A lone tryptophan marks the binding site on our target, a LytTr DNA-binding domain-containing protein from Paenibacillus. It sits on a strand, in a site that also takes in leucine-rich strand surface and a helical stretch. Our starting binder is a 92-residue minibinder.

Target sequence: MKLLLQNEEGAPRWIAVEDIRLIAPTPNGPAFTMSDGTVYRYAQTMEELDRMFGLYGFARLDRNVIANVEAAERYDPELRKVFFGQPEGGEGEALYATVSGTNAPKVKHLTAREYRSGYDVCGAA

Starting binder sequence: DEEDEDEEDEGGITLRKLKKLMTVEEGEEPEAFAKRLGRLFKKYPRGFIRVLKRNPDVLYQVYFVAMNLGSFKKDHPELYDVVKRVYKKRMQ

All structures and binding effects here are inferred by computation, not observed in experiments. Each trial mutates the current lead, meaning the best design so far.

## Trial 1: F33L, F64Q, Q92S

The likely effect of F33L, F64Q and Q92S together is far weaker predicted binding. Beforehand, binder F33 in helix 3 rests on target W14, F64 in helix 5 nestles among target L3, L4, L5, Y42 and M52, and terminal Q92 grazes target R51. The mutant cannot be placed reliably. A polar amide in that greasy patch is a plausible culprit, but no mutation is isolated. We keep the starting design.

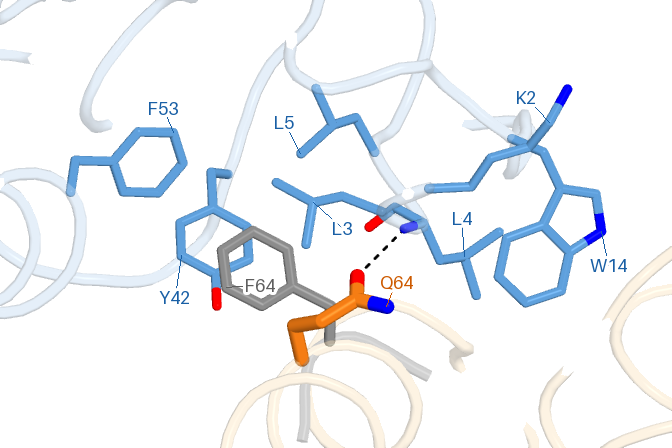
F64Q with target L3, L4, L5 and Y42, showing the old side chain in gray, the new in orange and target residues in blue. The close-ups each come from a single predicted structure, whose polar contacts are dashed; a bond that most other predictions lack is treated as absent in the text.

## Trial 2: Y87F

Consider Y87F: predicted affinity rises, and this design becomes the current lead. In binder helix 6, Y87 hydrogen-bonds to target E48 and leans on E48 and M52. F87 retains only the packing against E48. Elsewhere, binder M67 gains target Q44, and binder N68 stops packing against target Q6. Perhaps the hydroxyl costs more to strip of water than its bond repays.

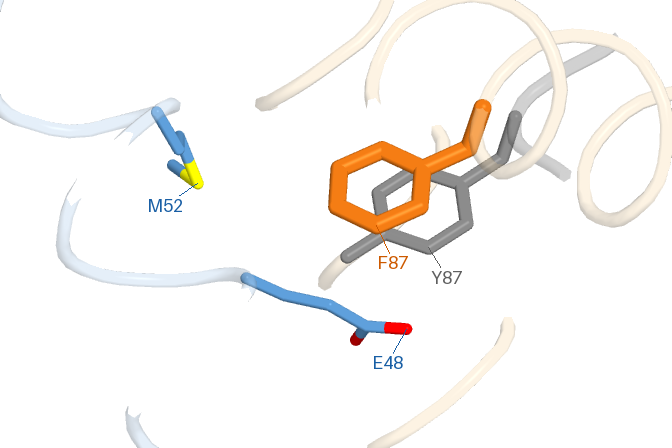
Y87F with target E48 and M52.

## Trial 3: E28Q

Carrying E28Q, the binder forms a modelled interaction that matches the current lead's. This loop residue bonds to target W14 through the backbone both before and after, which may explain why its charge matters little. We keep E28.

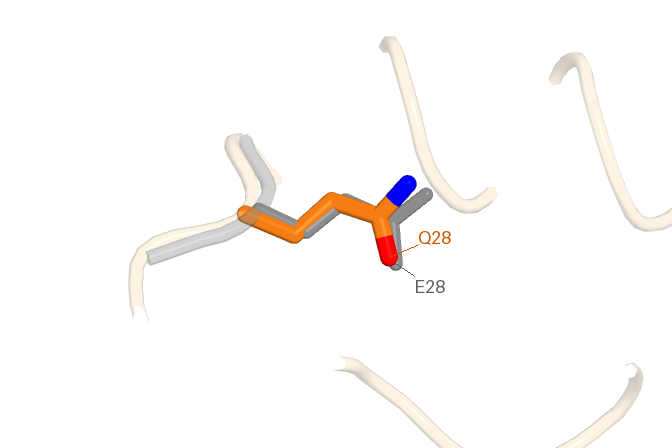
E28Q, with no target residue near enough to draw.

## Trial 4: F64H

According to the prediction, F64H makes the binder worse at holding the target. In the current lead, F64 reaches target L3, L4, L5, F32, Y42, M52 and F53. Histidine adds a hydrogen bond to Y42 but loses L5, F32 and F53. The bond apparently cannot compensate for a smaller, more polar ring in this hydrophobic pocket, so F64 stays.

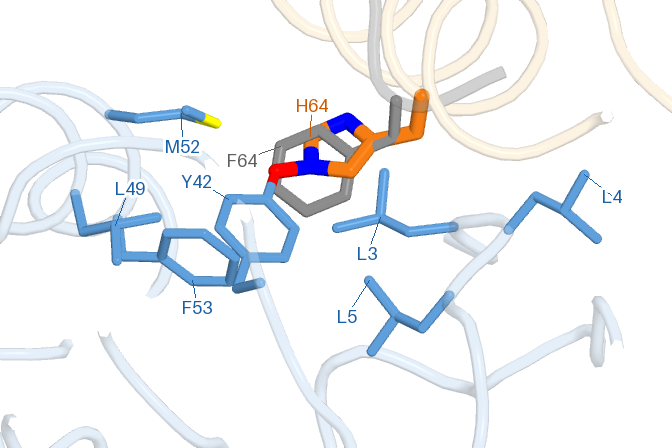
F64H with target L3, L5, Y42, M52 and F53.

## Trial 5: Q61D, F64L, L69F

A note on Q61D, F64L and L69F: computed binding drops sharply, and none is kept. In the current lead, Q61 in helix 5 bonds to the backbone of target K2, F64 fills the pocket, and loop residue L69 touches target P12. No dependable complex emerges for the mutant, so we cannot separate the added charge, the lost ring and the bulkier loop.

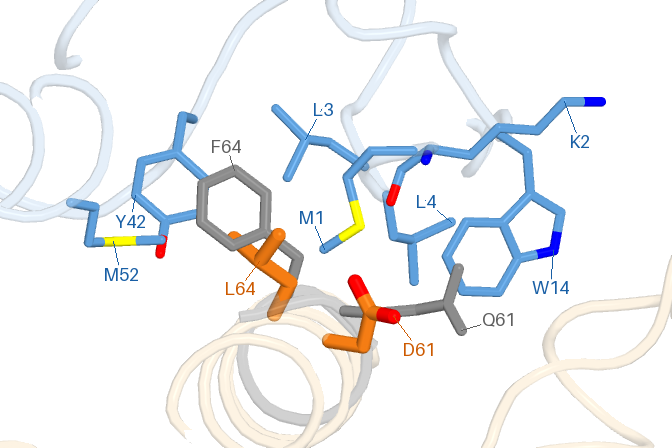
F64L and Q61D with target K2, L3, L4, Y42 and M52.

## Trial 6: M67Q

If M67Q is introduced, binding is expected to stay about the same. Binder M67, in helix 5, lies against target Q44, and glutamine preserves that contact while adding a hydrogen bond. Such a bond may merely replace bonds to water. M67 remains.

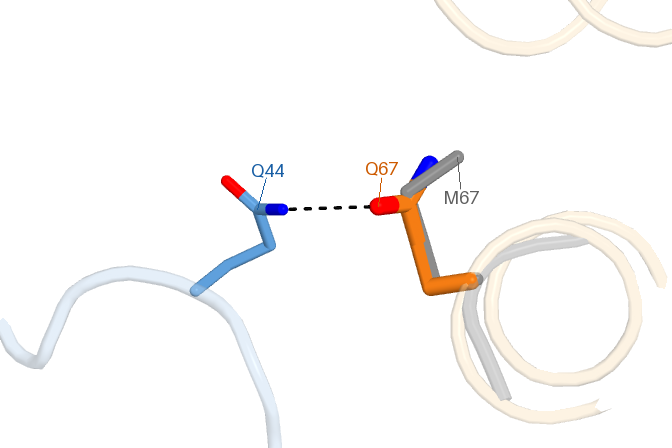
M67Q with target Q44.

## Trial 7: M91L

The likely effect of M91L is that modelled binding gets neither stronger nor weaker. This helix 6 residue keeps its backbone hydrogen bond to target R51, while its packing shifts from target R51 and M52 to E48. The exchange looks even, and we keep methionine.

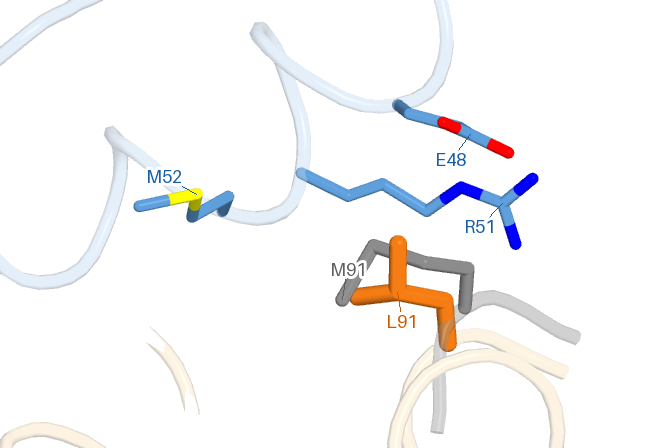
M91L with target E48, R51 and M52.

## Trial 8: Y60F, Q61V, R90F

Consider Y60F, Q61V and R90F: predicted affinity is neither raised nor lowered. In binder helix 5, F60 covers target M52, L55 and Y56 as tyrosine does, suggesting the hydroxyl is dispensable. V61 trades the bond to target K2 for contact with target M1. In helix 6, position 90 goes from brushing target R51 to resting on target L55. The current lead stands.

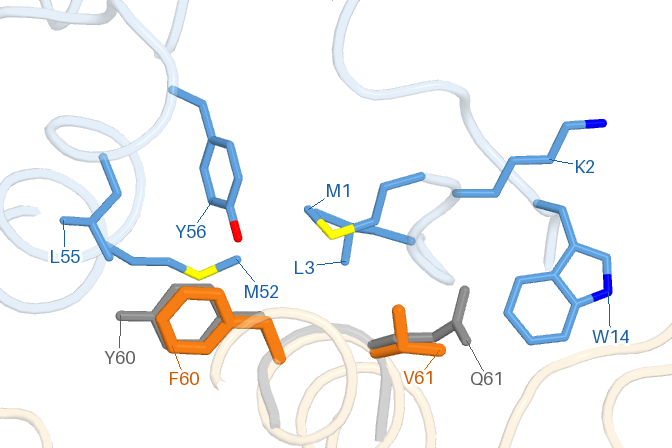
Y60F and Q61V with target M1, K2, M52, L55 and Y56.

## Trial 9: M67Q, N68T, H76N

With M67Q, N68T and H76N, the binder's computed interaction is on a par with the current lead's, and we retain the lead. Q67 again bonds to target Q44. In helix 5, T68 preserves asparagine's hydrogen bond to the backbone of target L4, and packing replaces the backbone bond to target Q6. Binder loop position 76 makes no lasting contact either way, while binder F64 loses target L4 and F53.

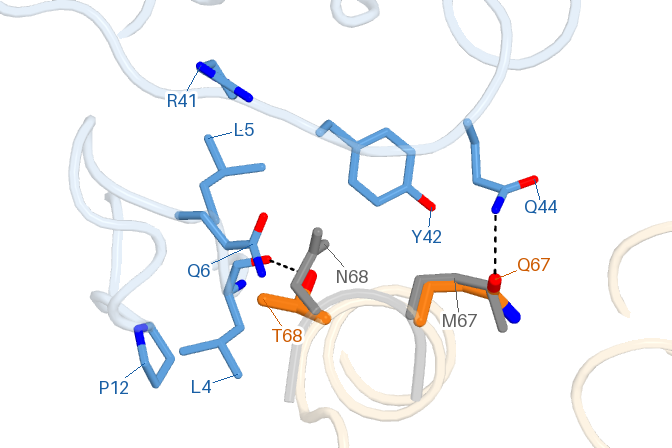
N68T and M67Q with target L4, L5, Q6, Y42 and Q44.

## Trial 10: D75N

The prediction is that D75N makes the binder no better or worse at holding the target. Neither side chain at this loop position engages the target consistently, so removing the charge presumably goes unnoticed. D75 stays.

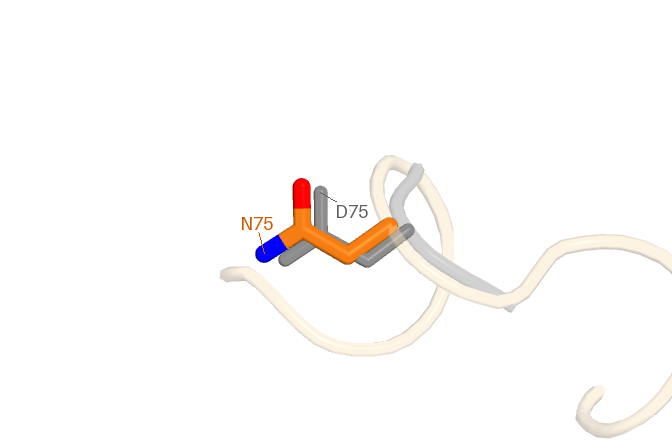
D75N, with no target residue within drawing range.

## Trial 11: E28M, Q61Y, M67H

A note on E28M, Q61Y and M67H: predicted binding goes down, and all are discarded. Binder M28 keeps the backbone bond to target W14. Y61 spreads over target M1, K2 and L3 without glutamine's hydrogen bond, and H67 meets target Y42 instead of Q44. Binder D57 also loses its bond to target Y56. The lost bonds may contribute, but blame cannot be assigned to one mutation.

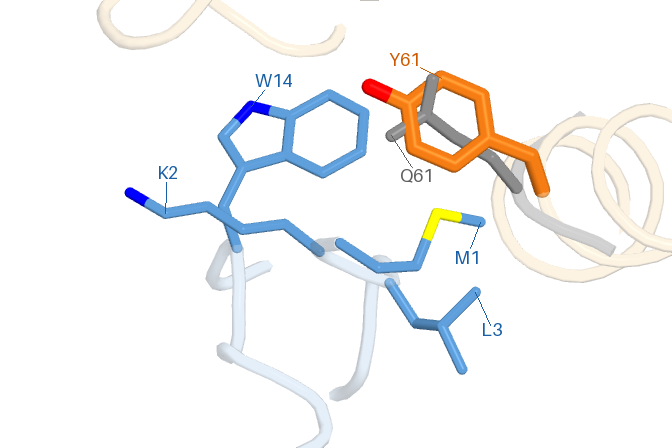
Q61Y with target M1, K2, L3 and W14.

## Trial 12: Y60L, V65G, M67Q

If we introduce Y60L, V65G and M67Q, binding is predicted to weaken, so the current lead stands. Binder L60 exchanges target L55 for L3, and Q67 bonds to target Q44. Binder V65 sits against target L4 and W14, whereas glycine scarcely reaches L4 and may also loosen helix 5. Since M67Q alone is neutral, suspicion falls on the two shrunken side chains.

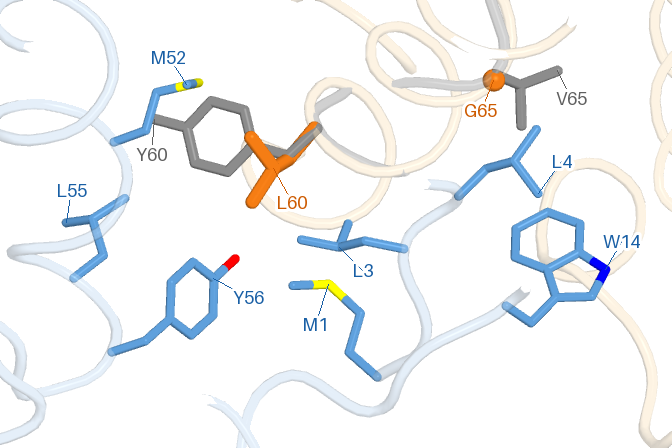
Y60L and V65G with target L3, L4, W14, M52, L55 and Y56.

## Trial 13: V24I

The expected effect of V24I is binding that is neither stronger nor weaker. The longer loop side chain stays on target W14 and also reaches target K2, but the extra contact brings no evident benefit. We keep valine.

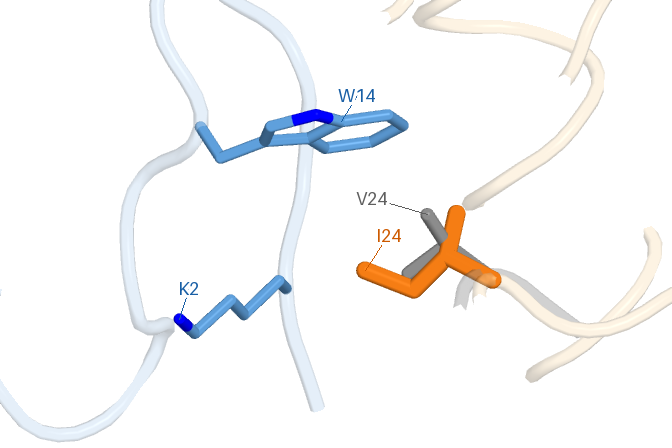
V24I with target K2 and W14.

## Trial 14: F64M, F87L, R90S

Consider F64M, F87L and R90S: relative to the current lead, computed affinity is about level. Binder M64 still reaches target L3, L5, Y42 and M52, suggesting that a flexible hydrophobic chain can adapt to the pocket. L87 only skims target E48, and S90 loses arginine's faint touch on target R51. Binder Y63 gains target M52, while binder D57 loses its bond to target Y56. The contacts do not fully explain why these losses cost so little. Nothing is carried forward.

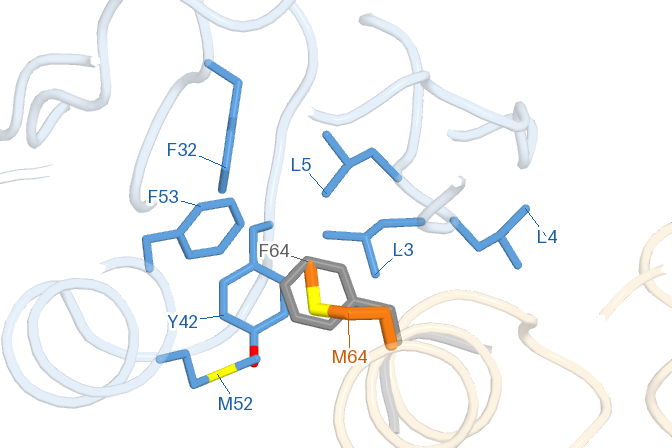
F64M with target L3, L5, F32, Y42, M52 and F53.

## Trial 15: Y60F, Q61V, N68T

Carrying Y60F, Q61V and N68T, the binder forms a stronger predicted interaction and becomes the current lead. F60 keeps tyrosine's contacts, V61 swaps the bond to target K2 for packing against target M1, and T68 holds the backbone of target L4 while touching L4, L5 and Q6. Binder M67, L69 and F87 gain target Y42, L4 and M52 respectively, although binder F64 loses L4.

Less polar side chains plausibly suit this largely hydrophobic surface. Yet each mutation also appears in a neutral combination, in trial 8 or 9, so the credit belongs to the set.

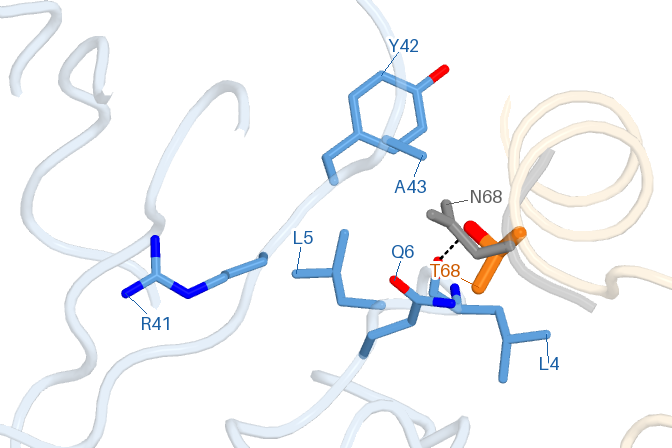
N68T with target L4, L5, Q6 and Y42.

## Trial 16: Y63Q, F64W, R90D

According to the prediction, Y63Q, F64W and R90D make the binder far worse at holding the target. In the current lead, Y63 in helix 5 lies against and bonds to target E48, F64 occupies the pocket, and R90 grazes target R51. The mutant has no trustworthy bound arrangement. Tryptophan may overfill the pocket, though the other mutations could also matter. None is kept.

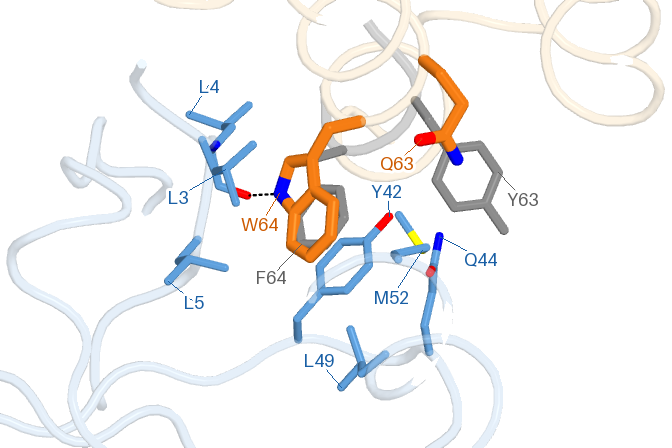
F64W and Y63Q with target L3, L5, Y42, Q44 and M52.

## Trial 17: E26D

A note on E26D: modelled binding stays put. Binder E26 forms a salt bridge with target K2 in the starting design, but has no persistent contact in the current lead, and neither does aspartate. Shortening this loop side chain seems immaterial, so E26 remains.

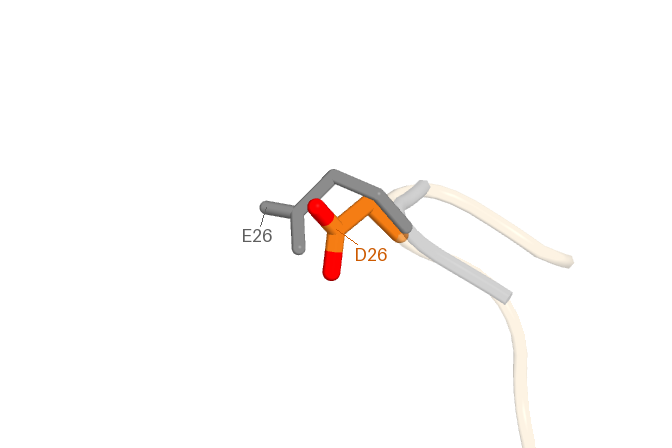
E26D, with no target residue close enough to show.

## What the target wants

The best design overall comes from trial 15. It carries Y60F, Q61V, N68T and Y87F, has a confidently modelled interface, and is predicted to bind better than the start.

Final binder sequence: DEEDEDEEDEGGITLRKLKKLMTVEEGEEPEAFAKRLGRLFKKYPRGFIRVLKRNPDVLFVVYFVAMTLGSFKKDHPELYDVVKRVFKKRMQ

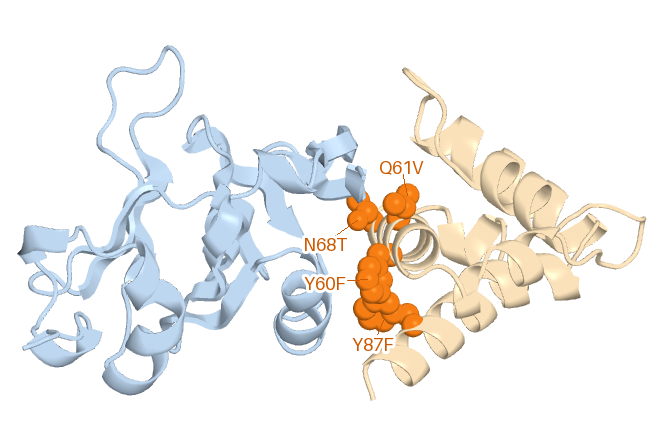
The final complex, with the target pale blue, the binder pale orange and side chains that differ from the start as orange spheres.

The predictions favor a mostly hydrophobic face on binder helix 5, centered on position 64 among target L3, L5, Y42 and M52. Phenylalanine suits this pocket, and methionine is tolerated in one combination. Histidine weakens predicted binding, while glutamine, leucine and tryptophan appear only in combinations that fare far worse.

Around that center, the favored binder combines F60 against target M52, L55 and Y56, V61 against target M1, and T68 bonded to the backbone of target L4. It retains V24, P30, F33 and V65 around target W14, and prefers phenylalanine to tyrosine at position 87.

The predictions argue against a polar residue at binder position 64 and against shrinking positions 60 and 65 together. They offer little reward for conservative loop mutations or an extra hydrogen bond to target Q44.